# Mutating a nanobody against a Rad60/SUMO-like protein

The target was a Rad60/SUMO-like domain-containing protein from Malvaceae, possibly just one domain of it.

Target sequence: MTKIKGLSRVKEEDPIVVKVQGQTQANTLNYWMGRNTPLRFLMLDYCERTGAVFEYTRFHVDGLRISSTKTPHDLEMEDGDIIDANSNQSGG

Starting nanobody: QVQLQESGGGLVQAGGSLRLSCAASGNTSSISRTGWYRQAPGKERELVASITSGGSTSYADSVKGRFTISRDNAKNTVYLQMNSLKPEDTAVYYCAAGEPPPGLSPSSGLYQIYYWGQGTQVTVSS

Co-folded model of the target and the binder:
Amino acid sequence: MTKIKGLSRVKEEDPIVVKVQGQTQANTLNYWMGRNTPLRFLMLDYCERTGAVFEYTRFHVDGLRISSTKTPHDLEMEDGDIIDANSNQSGG
Amino acid sequence: QVQLQESGGGLVQAGGSLRLSCAASGNTSSISRTGWYRQAPGKERELVASITSGGSTSYADSVKGRFTISRDNAKNTVYLQMNSLKPEDTAVYYCAAGEPPPGLSPSSGLYQIYYWGQGTQVTVSS
Repeated sequence: MTKIKGLSRVKEEDPIVVKVQGQTQANTLNYWMGRNTPLRFLMLDYCERTGAVFEYTRFHVDGLRISSTKTPHDLEMEDGDIIDANSNQSGG
Repeated sequence: QVQLQESGGGLVQAGGSLRLSCAASGNTSSISRTGWYRQAPGKERELVASITSGGSTSYADSVKGRFTISRDNAKNTVYLQMNSLKPEDTAVYYCAAGEPPPGLSPSSGLYQIYYWGQGTQVTVSS
């Protein structure tokens, strides 16, 4: 029964905090996130709130670019882990 | 605009208990998850427990069986009951609140954290 209507129930038992760190402190956001939630949701919300363009924003954990289809579980992320967000925009 | 006010911290002997309160005021209807974090000197802030507006709870492994998070919807207050306290529980405890991004439900498991309290010190002596 792993792929039907019961999706997401297990994720609520063990969320982590993920910090998304942009080029400025104004572009640093914190999320509670289930370990099996695709990072696409976090990336899209981050871009929407910061005004970044999703297609031109890259996300990295420990310097490695991450795919939006991955989950914190897939990347072995832990509570407090940091995702770096960089766009093709020169800062002031 | 939401304000969070922690209370209930203090000094307690090992094996003792404390109850922390996180009272929310202002435009609180958007809050769908409230959580407790702690930060010991020289360490990063870590999740302790959280609870959704629907009552779903989550706990760090280090506190399971000892800490209980609960909520009183009428008072817009979330509580952390801390039992069997150990010296390693010594930290500043912070309350935080968040909501799912637009278009996502709480079942998605994603909450943007909007508000943080100022913290309350808990010190557990041996």

Every structure and effect on binding here was a computed prediction, presumably a reasonable guess, and none was measured.

## Trial 1: P101H + Y111F

P101H + Y111F was far inferior by the score to the starting nanobody, our first parent sequence. Binder P101 had rested on target D45, while binder Y111 lay against target W32, with a hydrogen bond between their backbones. The variant could not be placed reliably, and neither mutation could be blamed alone.

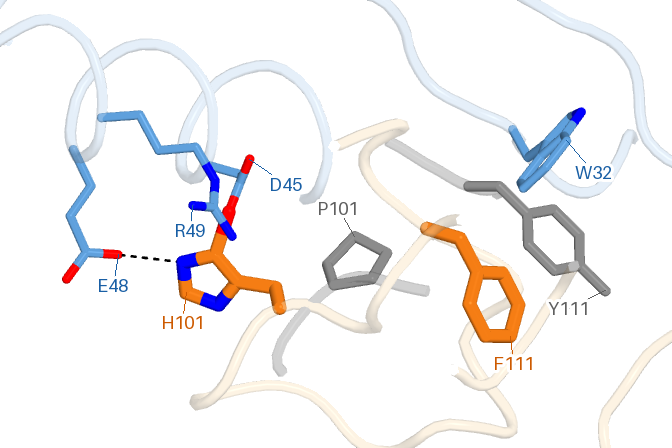
P101H and Y111F near target W32, D45, E48 and R49, with old side chains gray, new ones orange and target residues blue. These views use one predicted model apiece and draw its polar contacts as dashes; some don't hold up in repeat predictions, and the text doesn't count them.

## Trial 2: P100L

By the score, P100L was superior, and it became the parent sequence. Neither proline nor leucine at this CDR3 position held a lasting contact. However, target R49 gained a salt bridge with binder E99 and lost its packing with binder Y114. Removing a rigid proline may have let the loop present its neighboring acid better.

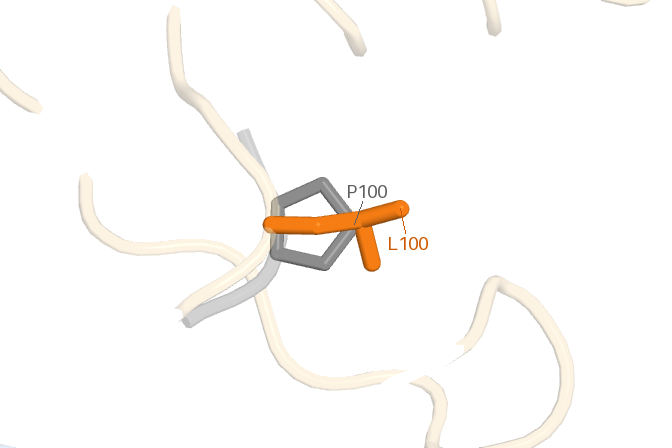
P100L, with no target residue near enough to draw.

## Trial 3: G109V + L110E

G109V + L110E proved far inferior by the score. Binder G109 had bonded to the backbone of target G34, and binder L110 had nestled among target Y31, M33, F41 and L42. No dependable complex emerged. Burying a charge in that hydrophobic patch was a likely cause, though valine may also have strained the loop.

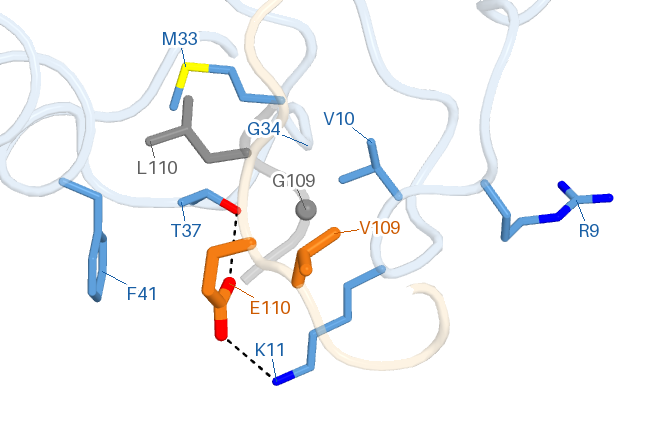
G109V and L110E beside target M33, G34, T37 and F41.

## Trial 4: R33L + S108Y

R33L + S108Y came out superior by the score, and both were carried forward. In CDR1, leucine lay against target W32 as arginine had. In CDR3, tyrosine kept the backbone hydrogen bond to target T37 and added packing against target F41. Binder Y37 and A96 lost their contacts with target W32. Both new side chains plausibly suited their aromatic partners, but the credit could not be divided.

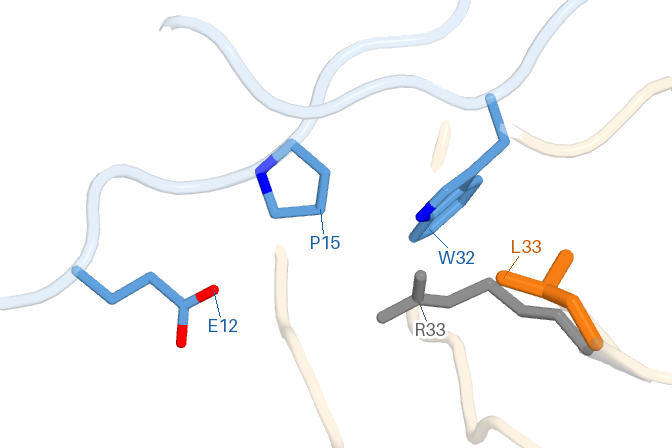
R33L near target E12, P15 and W32.

## Trial 5: P102R + G109E

With P102R + G109E, the design was far inferior by the score. Binder P102 had only grazed target D45 and R49. Arginine made a backbone hydrogen bond to D45 and leaned on target E48 and R49, bringing two positive charges together. Binder E109 kept its backbone bond to target G34, packed there, and added a backbone bond to target T37. Repulsion from R49 may have outweighed these additions.

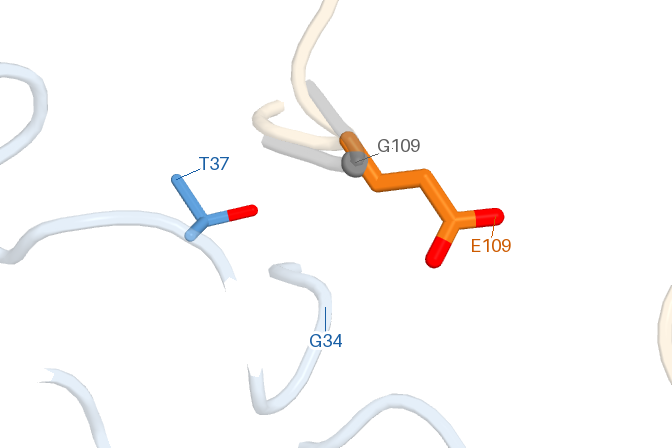
G109E beside target G34 and T37.

## Trial 6: S58N + Y114K

S58N + Y114K was about level by the score, so the parent sequence stayed. Asparagine in CDR2 touched target P15 as serine had. Binder Y114 had no persistent contact, and lysine brought a like charge near target R49. The effects were presumably small or offsetting.

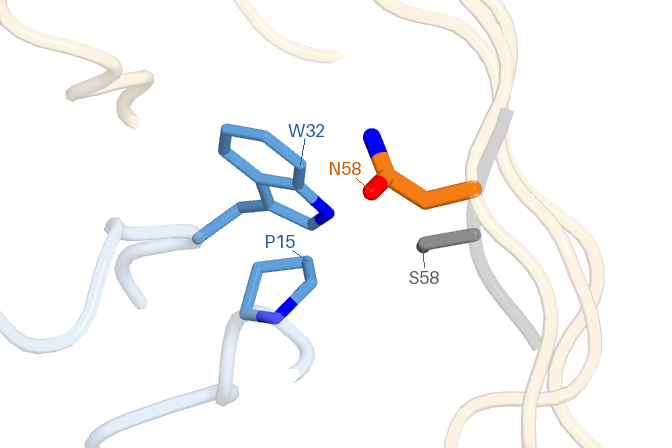
S58N near target P15 and W32.

## Trial 7: L33M + Q112E

The score marked L33M + Q112E as far inferior. Binder L33 had covered target W32, and binder Q112 had lain against target Y31 and R49, hydrogen bonding to the latter. An acid beside arginine might have seemed attractive, but the variant had no trustworthy placement, leaving the cause open.

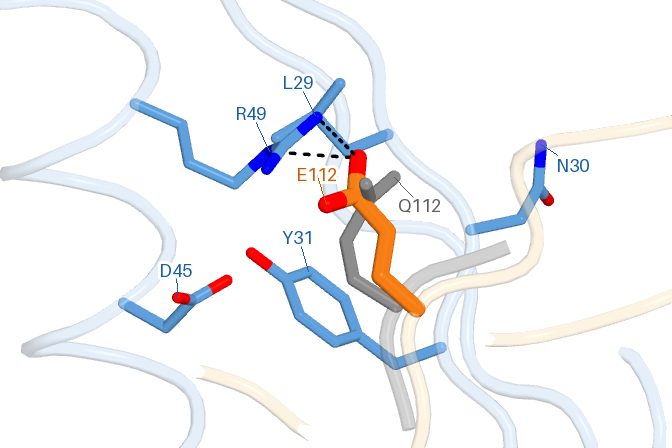
Q112E among target N30, Y31, D45 and R49.

## Trial 8: S32A + G109E

S32A + G109E was superior by the score and became the parent sequence. Position 32 in CDR1 made no stable contact either way. Binder E109 again kept the backbone bond to target G34, adding packing there and a backbone bond to target T37. Binder Q112 also gained a hydrogen bond to the backbone of target N30. This cast suspicion on P102R in trial 5, although G109E had not been tested alone.

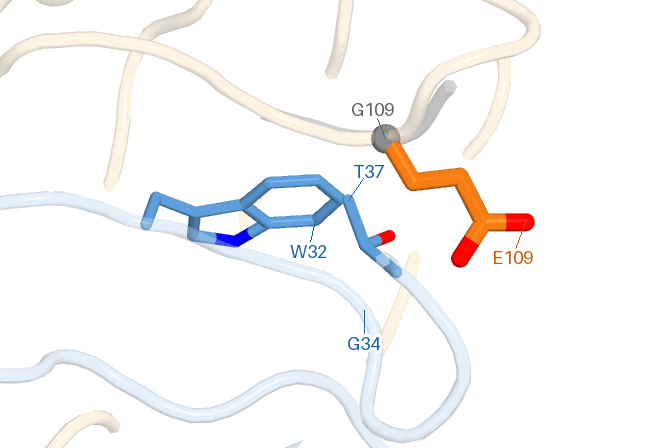
G109E with target W32, G34 and T37.

## Trial 9: L104I + I113F

L104I + I113F left the design far inferior by the score. Binder L104 had touched target F41. Binder I113 had fitted against V17, N30 and W32 on the target's strands, pairing backbones with N30. The variant's position was uncertain, but a bulky ring could have crowded that pairing, or isoleucine could have fitted F41 poorly.

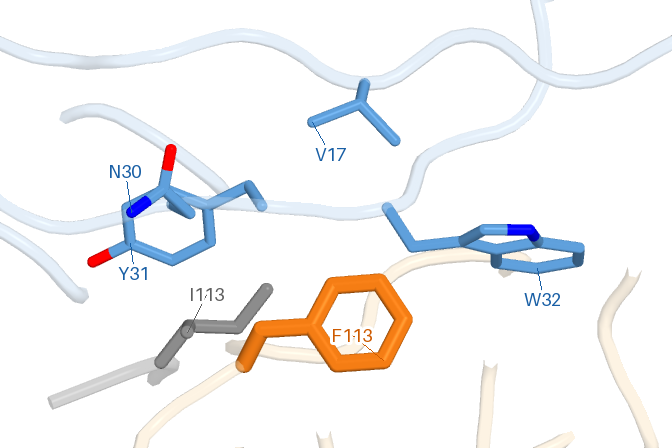
I113F against target V17, N30, Y31 and W32.

## Trial 10: L100Y + L104Y

L100Y + L104Y was also far inferior by the score. Binder L100 had merely brushed target R49, whereas binder L104 had rested on target F41. Two larger rings may have overfilled this stretch of CDR3, though there was no reliable complex to check.

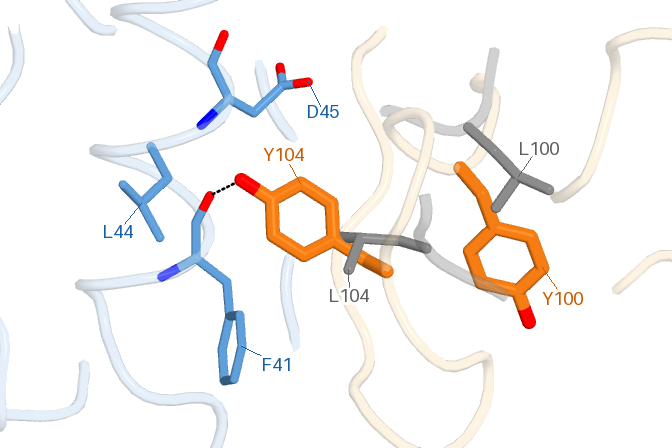
L100Y and L104Y with target F41, L44 and D45.

## Trial 11: L33I + Y111R

By the score, L33I + Y111R was far inferior to the parent sequence. Both original binder residues had packed against target W32, and the variant found no convincing arrangement. Trading an aromatic ring for a flexible charge, or changing leucine's branching, may have spoiled that fit.

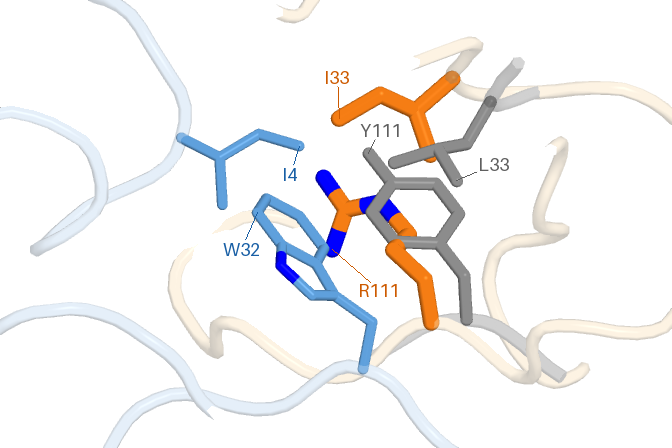
L33I and Y111R near target I4 and W32.

## Trial 12: S50T + P101G

S50T + P101G gave a design far inferior by the score. S50 in CDR2 had touched and hydrogen bonded to target W32, while binder P101 had sat on target D45. The new geometry was unresolved. An extra methyl might have crowded W32, or glycine might have loosened CDR3.

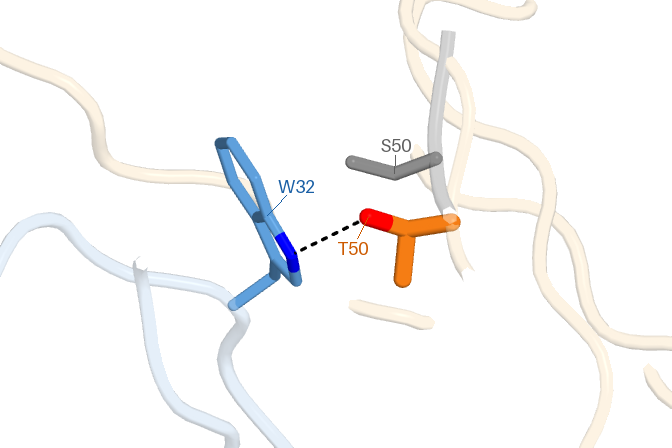
S50T beside target W32.

## Trial 13: E109T

On its own, E109T was far inferior by the score. Threonine preserved the contacts with target G34 and T37, and binder Y108 gained packing on target T37 and P38. Farther away, framework L47 lost target P15 and D79, and binder S50 lost its hydrogen bond to target W32. A side chain branched near the backbone may have shifted the whole nanobody, which would also fit the earlier valine variant.

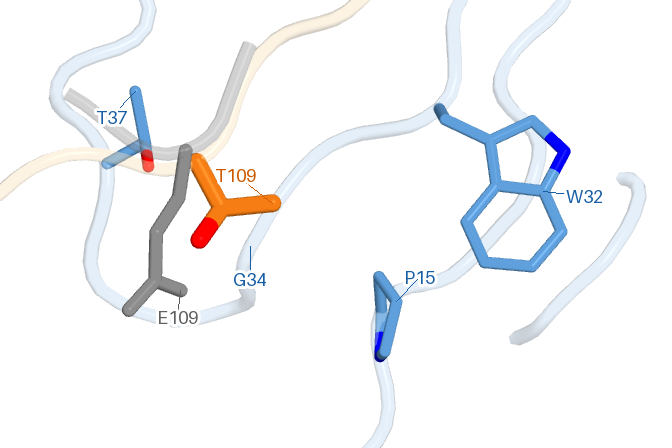
E109T with target P15, W32, G34 and T37.

## Trial 14: S50H + P102I

S50H + P102I turned out far inferior by the score. Histidine still touched target W32 but lacked serine's hydrogen bond. Isoleucine engaged the target's helix more than proline had, with a backbone bond to D45 and packing on E48 and R49. Meanwhile, binder L47 and S58 left target P15, and L47 lost its bond to target D79. Gains at the helix apparently could not repay those losses.

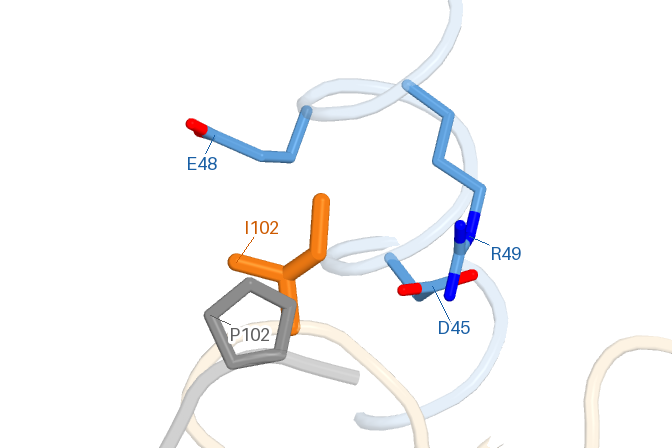
P102I beside target D45, E48 and R49.

## Trial 15: Y111W

The single mutation Y111W was far inferior by the score. Tryptophan retained the packing and backbone bond with target W32, but hydrogen bonds from binder S50 to W32 and from binder Q112 to target N30 disappeared. The larger ring may have disturbed its surroundings.

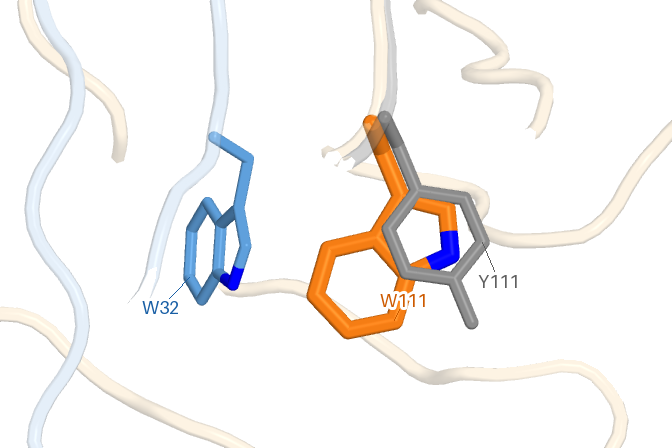
Y111W against target W32.

## Trial 16: Y108E + L110F

For Y108E + L110F, the result was far inferior by the score. Both binder positions had contacted target F41, with L110 also reaching target Y31, M33 and L42. No credible placement was found. Glutamate probably suited this nonpolar surface poorly, and phenylalanine may have been too large.

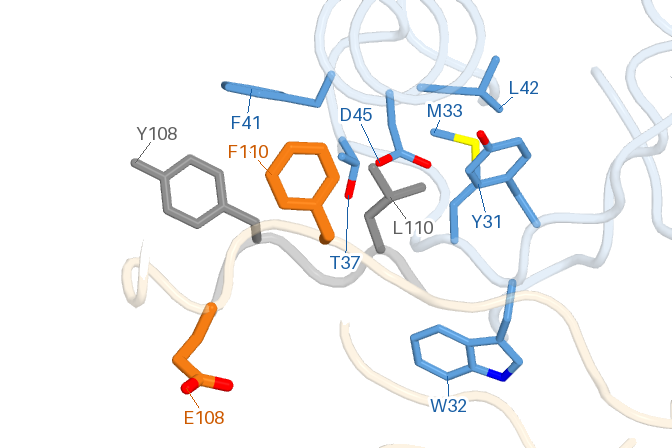
Y108E and L110F, laid onto the parent sequence's pose, near target Y31, M33, T37, F41 and L42.

## Trial 17: Q112S

Q112S alone made the design far inferior by the score. Serine still touched target Y31 and hydrogen bonded to target R49, but lost glutamine's packing on R49 and its bond to target N30. Distant contacts also went, including the salt bridge from framework K64 to target D14. Glutamine's length seemed to matter for spanning strand and helix.

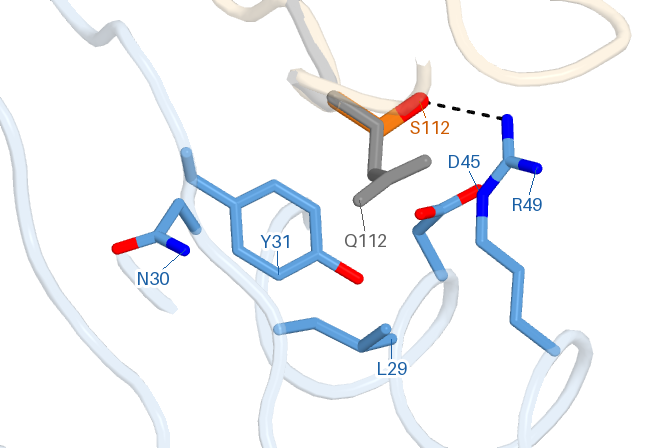
Q112S among target N30, Y31, D45 and R49.

## Trial 18: S50I + Y108L

The score showed S50I + Y108L to be far inferior. Leucine maintained contact with target T37 and F41. Isoleucine touched target W32 but had no hydroxyl to bond with it, and binder L47 and S58 again parted from target P15. The resemblance to trial 14 pointed toward binder position 50, without isolating it.

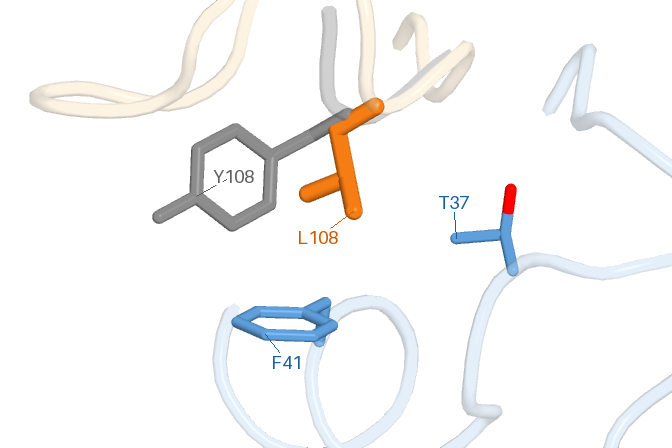
Y108L beside target T37 and F41.

## Trial 19: L104H

L104H was far inferior by the score. Histidine still met target F41, yet binder E99 lost its salt bridge to target R49, and binder Q112 lost its bond to target N30. A polar ring may have seated CDR3 less well than leucine.

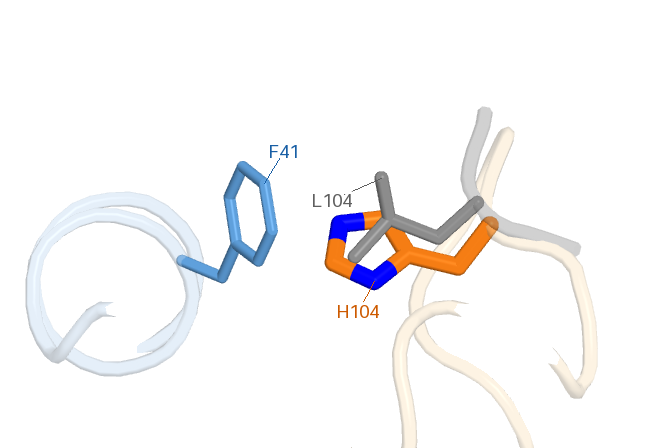
L104H against target F41.

## The resulting design and the target's preferences

The best design came from trial 8. It carried S32A + R33L + P100L + S108Y + G109E and was far superior to the start by the score, with a confidently predicted interface.

Final nanobody: QVQLQESGGGLVQAGGSLRLSCAASGNTSSIALTGWYRQAPGKERELVASITSGGSTSYADSVKGRFTISRDNAKNTVYLQMNSLKPEDTAVYYCAAGELPPGLSPSYELYQIYYWGQGTQVTVSS

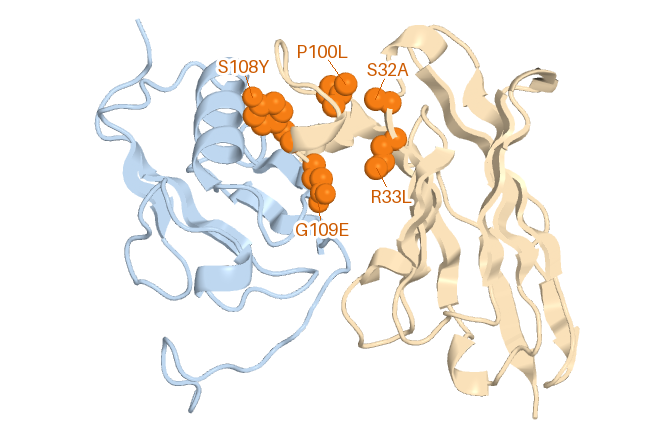
The final complex, with the target pale blue, the binder pale orange and the mutated side chains as orange spheres.

The predictions favored an interface carried mainly by CDR3, with binder positions 109, 111 and 113 pairing backbones with target G34, W32 and N30, and carrying glutamate, tyrosine and isoleucine respectively. Around target F41, they favored hydrophobic cover from binder L104, Y108 and L110. Target R49 was served by binder Q112 and E99, with leucine preferred over proline at binder position 100. Beside target W32, the favored design had leucine at binder position 33 and a small hydrogen-bonding serine at 50, while binder L47 and S58 held target P15.

The clearest things to avoid in the binder were threonine at 109, tryptophan at 111, a short serine at 112 and histidine at 104. Paired mutations argued more tentatively against charge at 110, arginine at 102 and bulk at 50. Extra CDR3 contacts brought no predicted benefit when the framework lost its hold on target P15 and D79.